# Fitting a nanobody to a bacterial carrier domain

The target is a carrier domain-containing protein from bacteria, and the sequence used here may be just one domain of it.

Target sequence: MTTKTDEELRRALLDAIGAVAPDARGSAIPGDADVRDQLELDSMDFLRVLVGLKERLGVDVPEADAPRLVTLDGAVAYLRGRLGQ

Starting nanobody (VHH): QVQLQESGGGLVQAGGSLRLSCAASERIDSFDNMGWFRQGPGKEREFAAAINLATGRIYYADSVKGRFTISRDNDKNTVYLQMNSLKPDDTAVYYCAAVSLRRDEYSGQRYFSVYWGQGTQVTVSS

In silico complex, binder last:
Amino acid sequence: MTTKTDEELRRALLDAIGAVAPDARGSAIPGDADVRDQLELDSMDFLRVLVGLKERLGVDVPEADAPRLVTLDGAVAYLRGRLGQ
Amino acid sequence: QVQLQESGGGLVQAGGSLRLSCAASERIDSFDNMGWFRQGPGKEREFAAAINLATGRIYYADSVKGRFTISRDNDKNTVYLQMNSLKPDDTAVYYCAAVSLRRDEYSGQRYFSVYWGQGTQVTVSS
Repeated sequence: MTTKTDEELRRALLDAIGAVAPDARGSAIPGDADVRDQLELDSMDFLRVLVGLKERLGVDVPEADAPRLVTLDGAVAYLRGRLGQ
Repeated sequence: QVQLQESGGGLVQAGGSLRLSCAASERIDSFDNMGWFRQGPGKEREFAAAINLATGRIYYADSVKGRFTISRDNDKNTVYLQMNSLKPDDTAVYYCAAVSLRRDEYSGQRYFSVYWGQGTQVTVSS
């Protein structure tokens, strides 16, 4: 059981994205914007982000929950729920 | 139902080579990407290599770049991973993955699909 702040969850998410799309690390992505469109992530990029979330947070995101990760704000809320917070 | 079958794993001495195959039960050009992930003892699954099947773009993890080569044969519905200069740290179960991200024209909603193979063990002895 881990307790993480929204800021820590957002950082972990951004780190997972940055490992896949390094050019995005300095980008200001609006929390309500579609991350995959903003960063032009293809299907493998997105899978790599999900695998990275498992590594960093221990969260195994099912395919059915992929729509919950469209925006940064939505993804943070989703991850908080999965971690029992 | 899409099935992926890996083969080509085994025991090899450090410095050796192996070629992994991943045969799909349907045409591979129906996917966006295919690739390889690996999971070493006590570790989480990590990315190794992938190929975008529409554009031909190839991706490698830094840890394998220059040593591993991904390729495909559309006629055989197969993706390959040629692994050269193997190191003990390359010891892992290697998983094939096929992925698609589609957008519904009416709703605009995206559908994410992932198919995994069963894995093939690669063991590199010192």

The site is mostly helical. One stretch of the target presents S43, M44, F46, L47, R48, L50 and V51, and another presents E63, A66, P67 and V70. R36, D37 and the loop residue D42 form a charged edge. At the start, the binder's framework residues F37 and F47 rest against the target's M44 and R48, its CDR1 and CDR2 hydrogen bond to D42, and its CDR3 reaches across L47 toward R36. Numbering is sequential along each chain, without an antibody scheme.

Nothing here is measured: the structures are predicted, and every effect on binding is a computed judgment of the modelled interface. Each variant is built on the best design so far, the current lead, and compared with it.

## CDR3 and the edge at R36

The first variant changes R to Y at position 103 and R to E at position 110, and predicted binding is stronger. Both arginines form salt bridges with the target's D37, but R110 also sits near the target's R36, a like charge. E110 pairs with R36 instead, while Y103 makes no lasting contact. Turning repulsion into attraction plausibly explains the gain, though neither mutation is tested alone. This variant becomes the current lead.

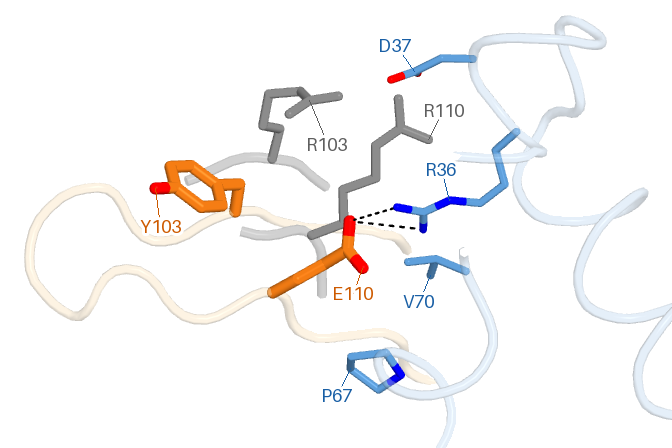
R to E at 110 and R to Y at 103 near the target's R36 and D37, with old side chains gray, new ones orange and target residues blue. Throughout, dashed lines are the polar contacts of just the one model drawn; only those that persist from model to model count as bonds in the text.

With A to G at position 50, V to L at position 99 and E to D at position 110, the design ranks lower. G50 all but loses the contact that alanine makes with the target's M44, although L99 now reaches that residue. The shorter D110 trades the salt bridge with R36 for a hydrogen bond involving backbone. Either loss could outweigh the added packing, and the lead is unchanged.

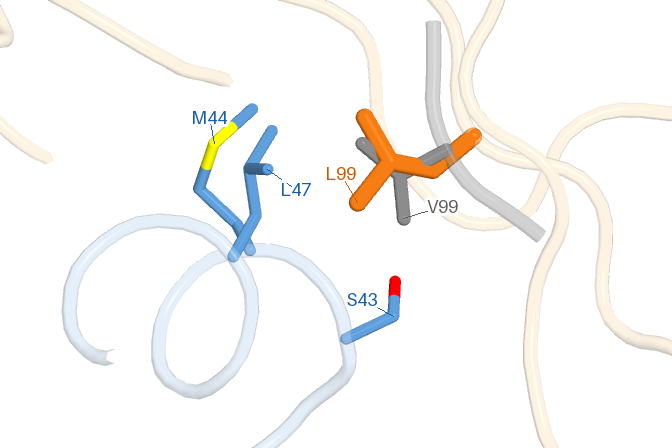
V to L at 99, with the target's S43, M44 and L47.

Next come G to M at position 35 and E to W at position 110. Predicted affinity falls sharply. G35 only grazes the target's M44, whereas M35 lies against R48 and V51. W110 gives up the R36 salt bridge and forms a main-chain hydrogen bond with the target's E63. The whole nanobody docks differently, perhaps because methionine needs room that the earlier pose lacks, so this says little about either side chain in that pose.

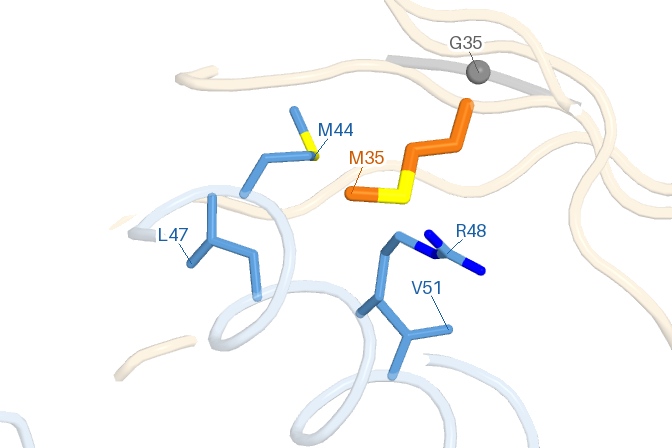
G to M at 35 with the target's M44, L47, R48 and V51, the old binder overlaid on the new pose.

## The surface around D42 and S43

Changing N to Y at position 33 and M to R at position 34 makes predicted binding much weaker. N33 hydrogen bonds to the target's D42 and S43. Y33 replaces those bonds with packing on S43 and a bond to the backbone of M44, still resting against that residue. Position 34 contributes little contact before or after. The binder's N52 also loses its bond to D42, and a new salt bridge from its R57 to D42 evidently does not compensate. Small polar groups may suit this spot better than a ring.

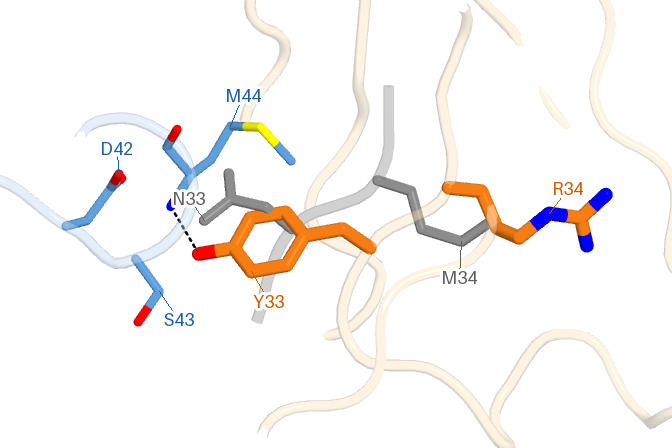
N to Y at 33 and M to R at 34, beside the target's D42, S43 and M44.

A variant carrying G to S at position 35, Y to R at position 59 and F to L at position 112 ranks far lower. S35 presses on the target's M44, and R59 exchanges a hydrogen bond to D42 for salt bridges with D42 and D45. Meanwhile L112 keeps the target's S43 and L47 but cannot reach F46, L50 and A66 as phenylalanine does. With contacts both gained and lost, the cause is unclear.

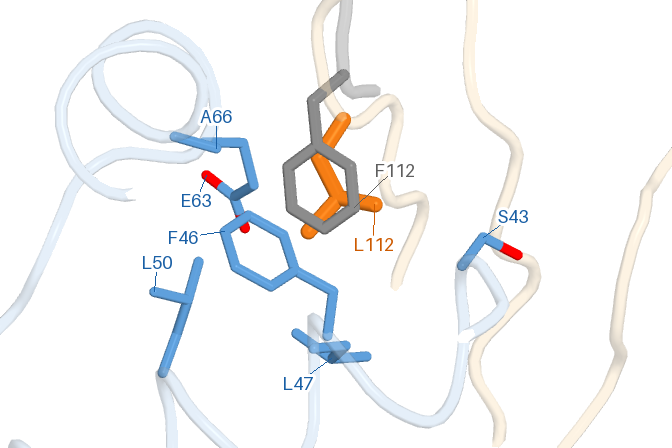
F to L at 112, with the target's S43, F46, L47, L50 and A66.

The modelled interface deteriorates badly with N to Y at position 52 and V to A at position 99. Y52 loses the hydrogen bond to the target's D42, and the binder's N33 loses its own bond to that residue. A99 stays on the target's S43, adding a backbone hydrogen bond, but no longer reaches L47. Both the polar anchoring and the hydrophobic packing thin out, and either could be responsible.

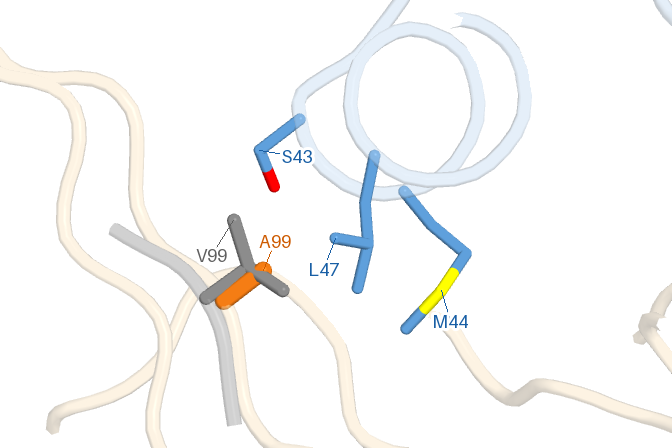
V to A at 99, with the target's S43, M44 and L47.

Combining Y to R at position 59, V to I at position 99 and F to L at position 112 leaves predicted binding about the same, so the lead stays. R59 pairs with the target's D45 but also approaches the like-charged R48. I99 adds packing on M44, while L112 retains only S43. The mutations at 59 and 112 are therefore tolerable in this setting. Their earlier poor showing may reflect serine at 35, or isoleucine at 99 may be offsetting a cost here.

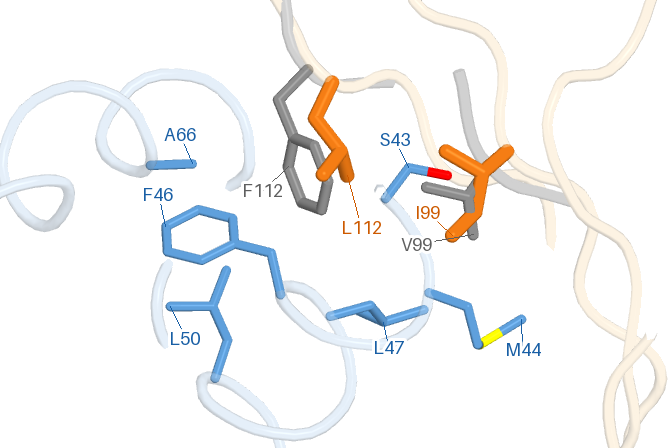
F to L at 112 and V to I at 99, with the target's S43, M44, F46, L47, L50 and A66.

## CDR3 between S43 and V70

With L to D at position 101, E to W at position 110 and F to L at position 112, the nanobody is predicted to bind more tightly. D101 settles against the target's S43, which leucine hardly touches in the lead. W110 loses the salt bridge but spreads over the target's R36, F46, A66, P67 and V70, a largely nonpolar patch suited to a broad ring. L112 withdraws from F46, L50 and A66 while keeping S43 and L47.

Tryptophan at 110 earlier accompanied a large drop, alongside M35 and F112. One reading is that the smaller L112 now frees space for it, but the credit belongs to the combination. All three mutations enter the current lead.

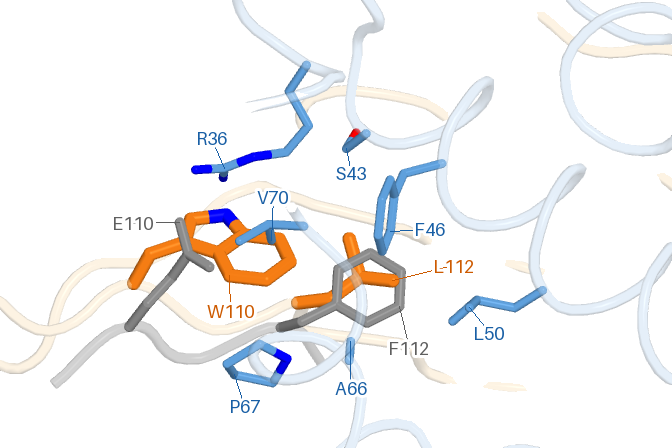
F to L at 112 and E to W at 110, with the target's R36, F46, A66, P67 and V70.

Predicted affinity falls steeply on changing D to F at position 32 and D to T at position 101. D32 only brushes the target's S43, and F32 finds no stable partner. T101 loosens the contact that D101 makes with S43. These small differences do not explain so large a drop, although removing negative charge near the target's R36 might contribute.

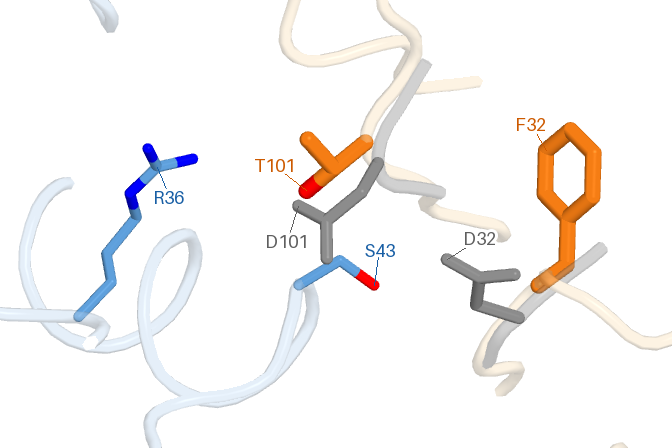
D to T at 101 and D to F at 32, with the target's R36 and S43.

The next variant has S to Y at position 100, D to N at position 101 and L to I at position 112, and it is predicted to bind more weakly. Position 100 remains marginal. N101 keeps the target's S43 and hydrogen bonds to R36, while I112 trades S43 for F46 and keeps L47. The unmutated W110, however, comes away from R36 and F46. Its neighbors may be displacing it, a reminder to inspect residues that have not changed.

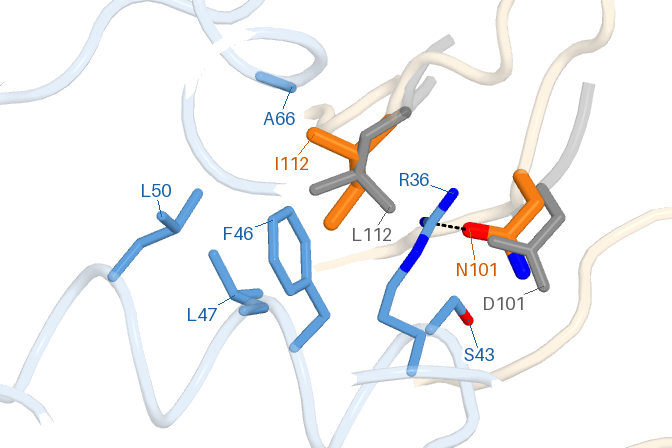
L to I at 112 and D to N at 101, with the target's R36, S43, F46 and L47.

After N to L at position 33 and W to F at position 110, predicted binding is far weaker. L33 packs on the target's S43 and M44, but its side chain cannot hydrogen bond to D42 or S43. The smaller ring of F110 merely skims R36 and V70. The pose shifts, and the binder's F37 and F47 lose some packing. A new salt bridge from D101 to the target's R36 appears insufficient to cover these losses.

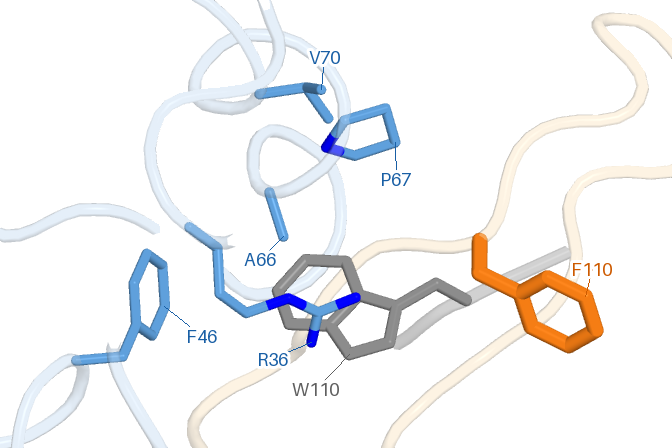
W to F at 110, with the target's R36, F46, A66, P67 and V70.

Changing D to W at position 101 and W to R at position 110 also gives a much lower ranking. W101 covers the target's R36, D42, S43 and F46, more than aspartate does. R110 forms salt bridges with the target's D34 and D37, but leaves the nonpolar patch and brings positive charge back beside R36. An aromatic at 101 seems unable to substitute for one at 110 under these conditions.

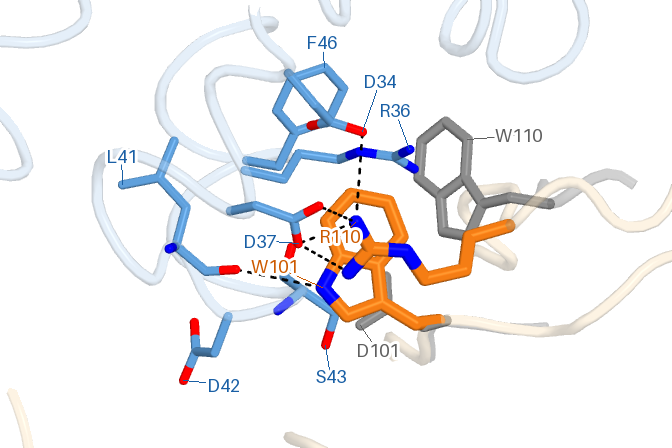
W to R at 110 and D to W at 101, with the target's D34, R36, D37, D42, S43 and F46.

## The face around M44 and L47

A to L at position 50 together with V to S at position 114 makes the modelled interface deteriorate severely. In the lead, A50 sits against the target's M44, and V114 against L47 and E63. The variant has no reliable placement, so its contacts cannot be read. Leucine might crowd M44, and serine offers less nonpolar surface to L47.

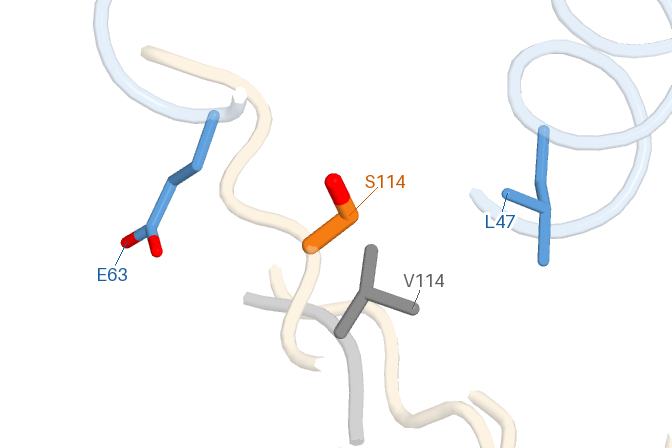
V to S at 114, with the target's L47 and E63.

A variant with D to S at position 32, D to Y at position 101 and V to R at position 114 is predicted to bind far more weakly. Its docking is also uncertain. Arginine might seem a good partner for the target's E63, but it replaces a valine that also covers L47. The mutations near the target's S43 could matter as much.

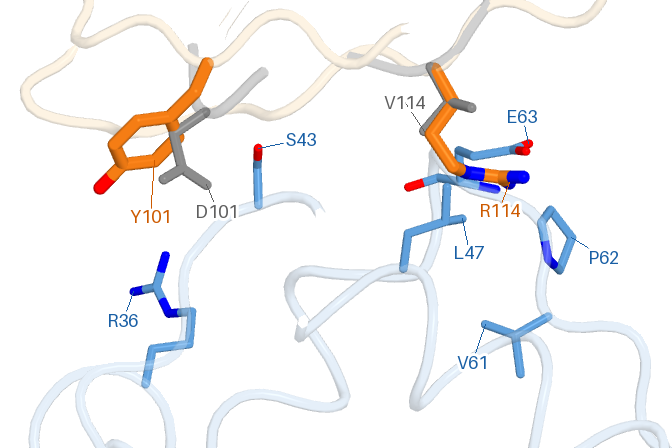
V to R at 114 and D to Y at 101, with the target's R36, S43, L47 and E63, the variant overlaid on the earlier design's pose.

Predicted affinity drops heavily with A to V at position 50 and A to N at position 97. The lead's alanines lie against the target's M44 and just within reach of L47, respectively. No dependable pose emerges for the variant. Larger side chains may simply not fit, though each substitution tried at 50 comes with other mutations.

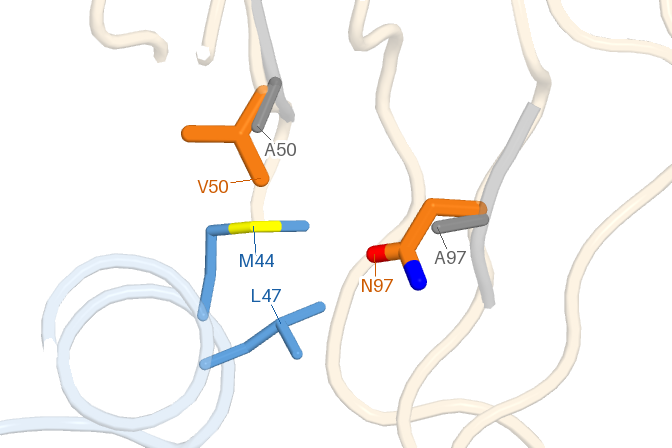
A to V at 50 and A to N at 97, with the target's M44 and L47, the variant overlaid on the earlier design's pose.

With N to Y at position 52, V to A at position 99 and L to G at position 112, the design ranks far below the lead. In the lead, N52 bonds to the target's D42, while V99 and L112 both cover S43 and L47. The variant's position is unresolved, but losing a polar anchor and much of that cover is a plausible cause.

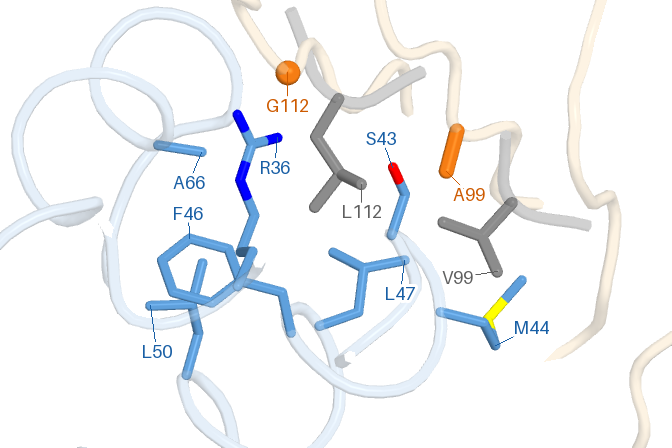
V to A at 99 and L to G at 112, with the target's S43, M44, F46 and L47.

Changing V to A at position 99, D to S at position 104 and W to L at position 110 gives much weaker predicted binding. A99 holds the target's S43 but lets go of M44 and L47. Position 104 stays clear of the target, and L110 keeps none of tryptophan's contacts. The binder's D101 gains a salt bridge with the target's R36 and its L112 reaches F46, yet the lost packing appears to dominate.

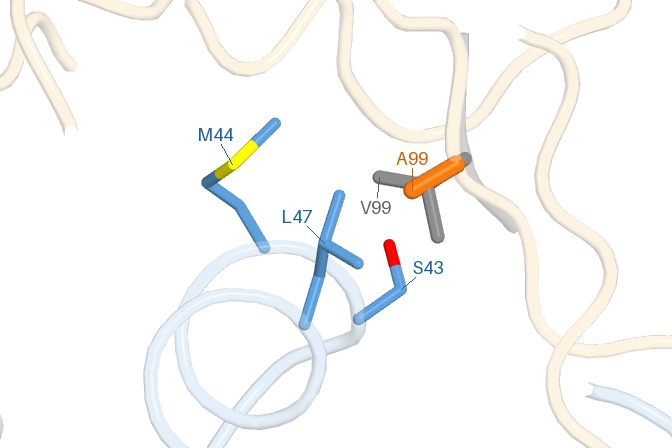
V to A at 99, with the target's S43, M44 and L47.

## What this target wants

The best design overall differs from the start by L to D at position 101, R to Y at position 103, R to W at position 110 and F to L at position 112. It ranks far higher than the starting nanobody, and its interface is predicted with confidence.

Final sequence: QVQLQESGGGLVQAGGSLRLSCAASERIDSFDNMGWFRQGPGKEREFAAAINLATGRIYYADSVKGRFTISRDNDKNTVYLQMNSLKPDDTAVYYCAAVSDRYDEYSGQWYLSVYWGQGTQVTVSS

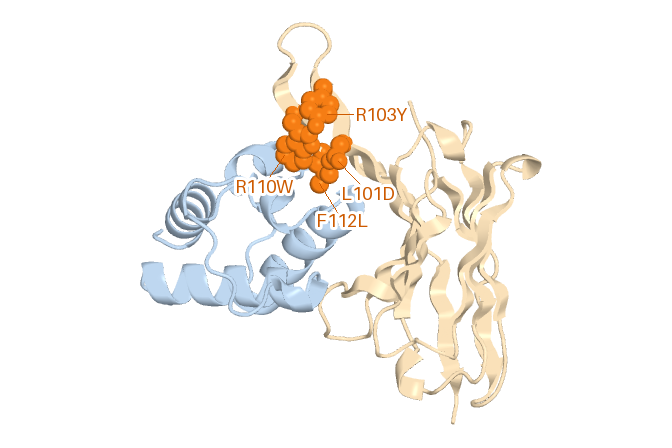
The whole final complex, with the target pale blue, the binder pale orange and side chains that differ from the start as orange spheres.

The predictions favor a nonpolar center over the target's M44 and L47, supplied by the binder's F37, F47, A50, V99, L112, V114 and W116. Position 50 fares best as alanine, and positions 99 and 114 with branched hydrophobic side chains. Beside this center, they favor hydrogen bonds to the target's D42 from N33, N52 and Y59, with N33 also holding S43. At the binder's position 110 they favor tryptophan across the target's R36, F46, A66, P67 and V70, accompanied by D101 and L112.

Because mutations arrive in groups, the cautions are inferences. The predictions argue against arginine at binder position 110, added bulk at 35 or 50, replacing the asparagines at 33 or 52, and trimming V99 or the lead's W110. New salt bridges repeatedly appear in lower-ranking variants, so the predictions favor adding them only where the packing and hydrogen bonds survive.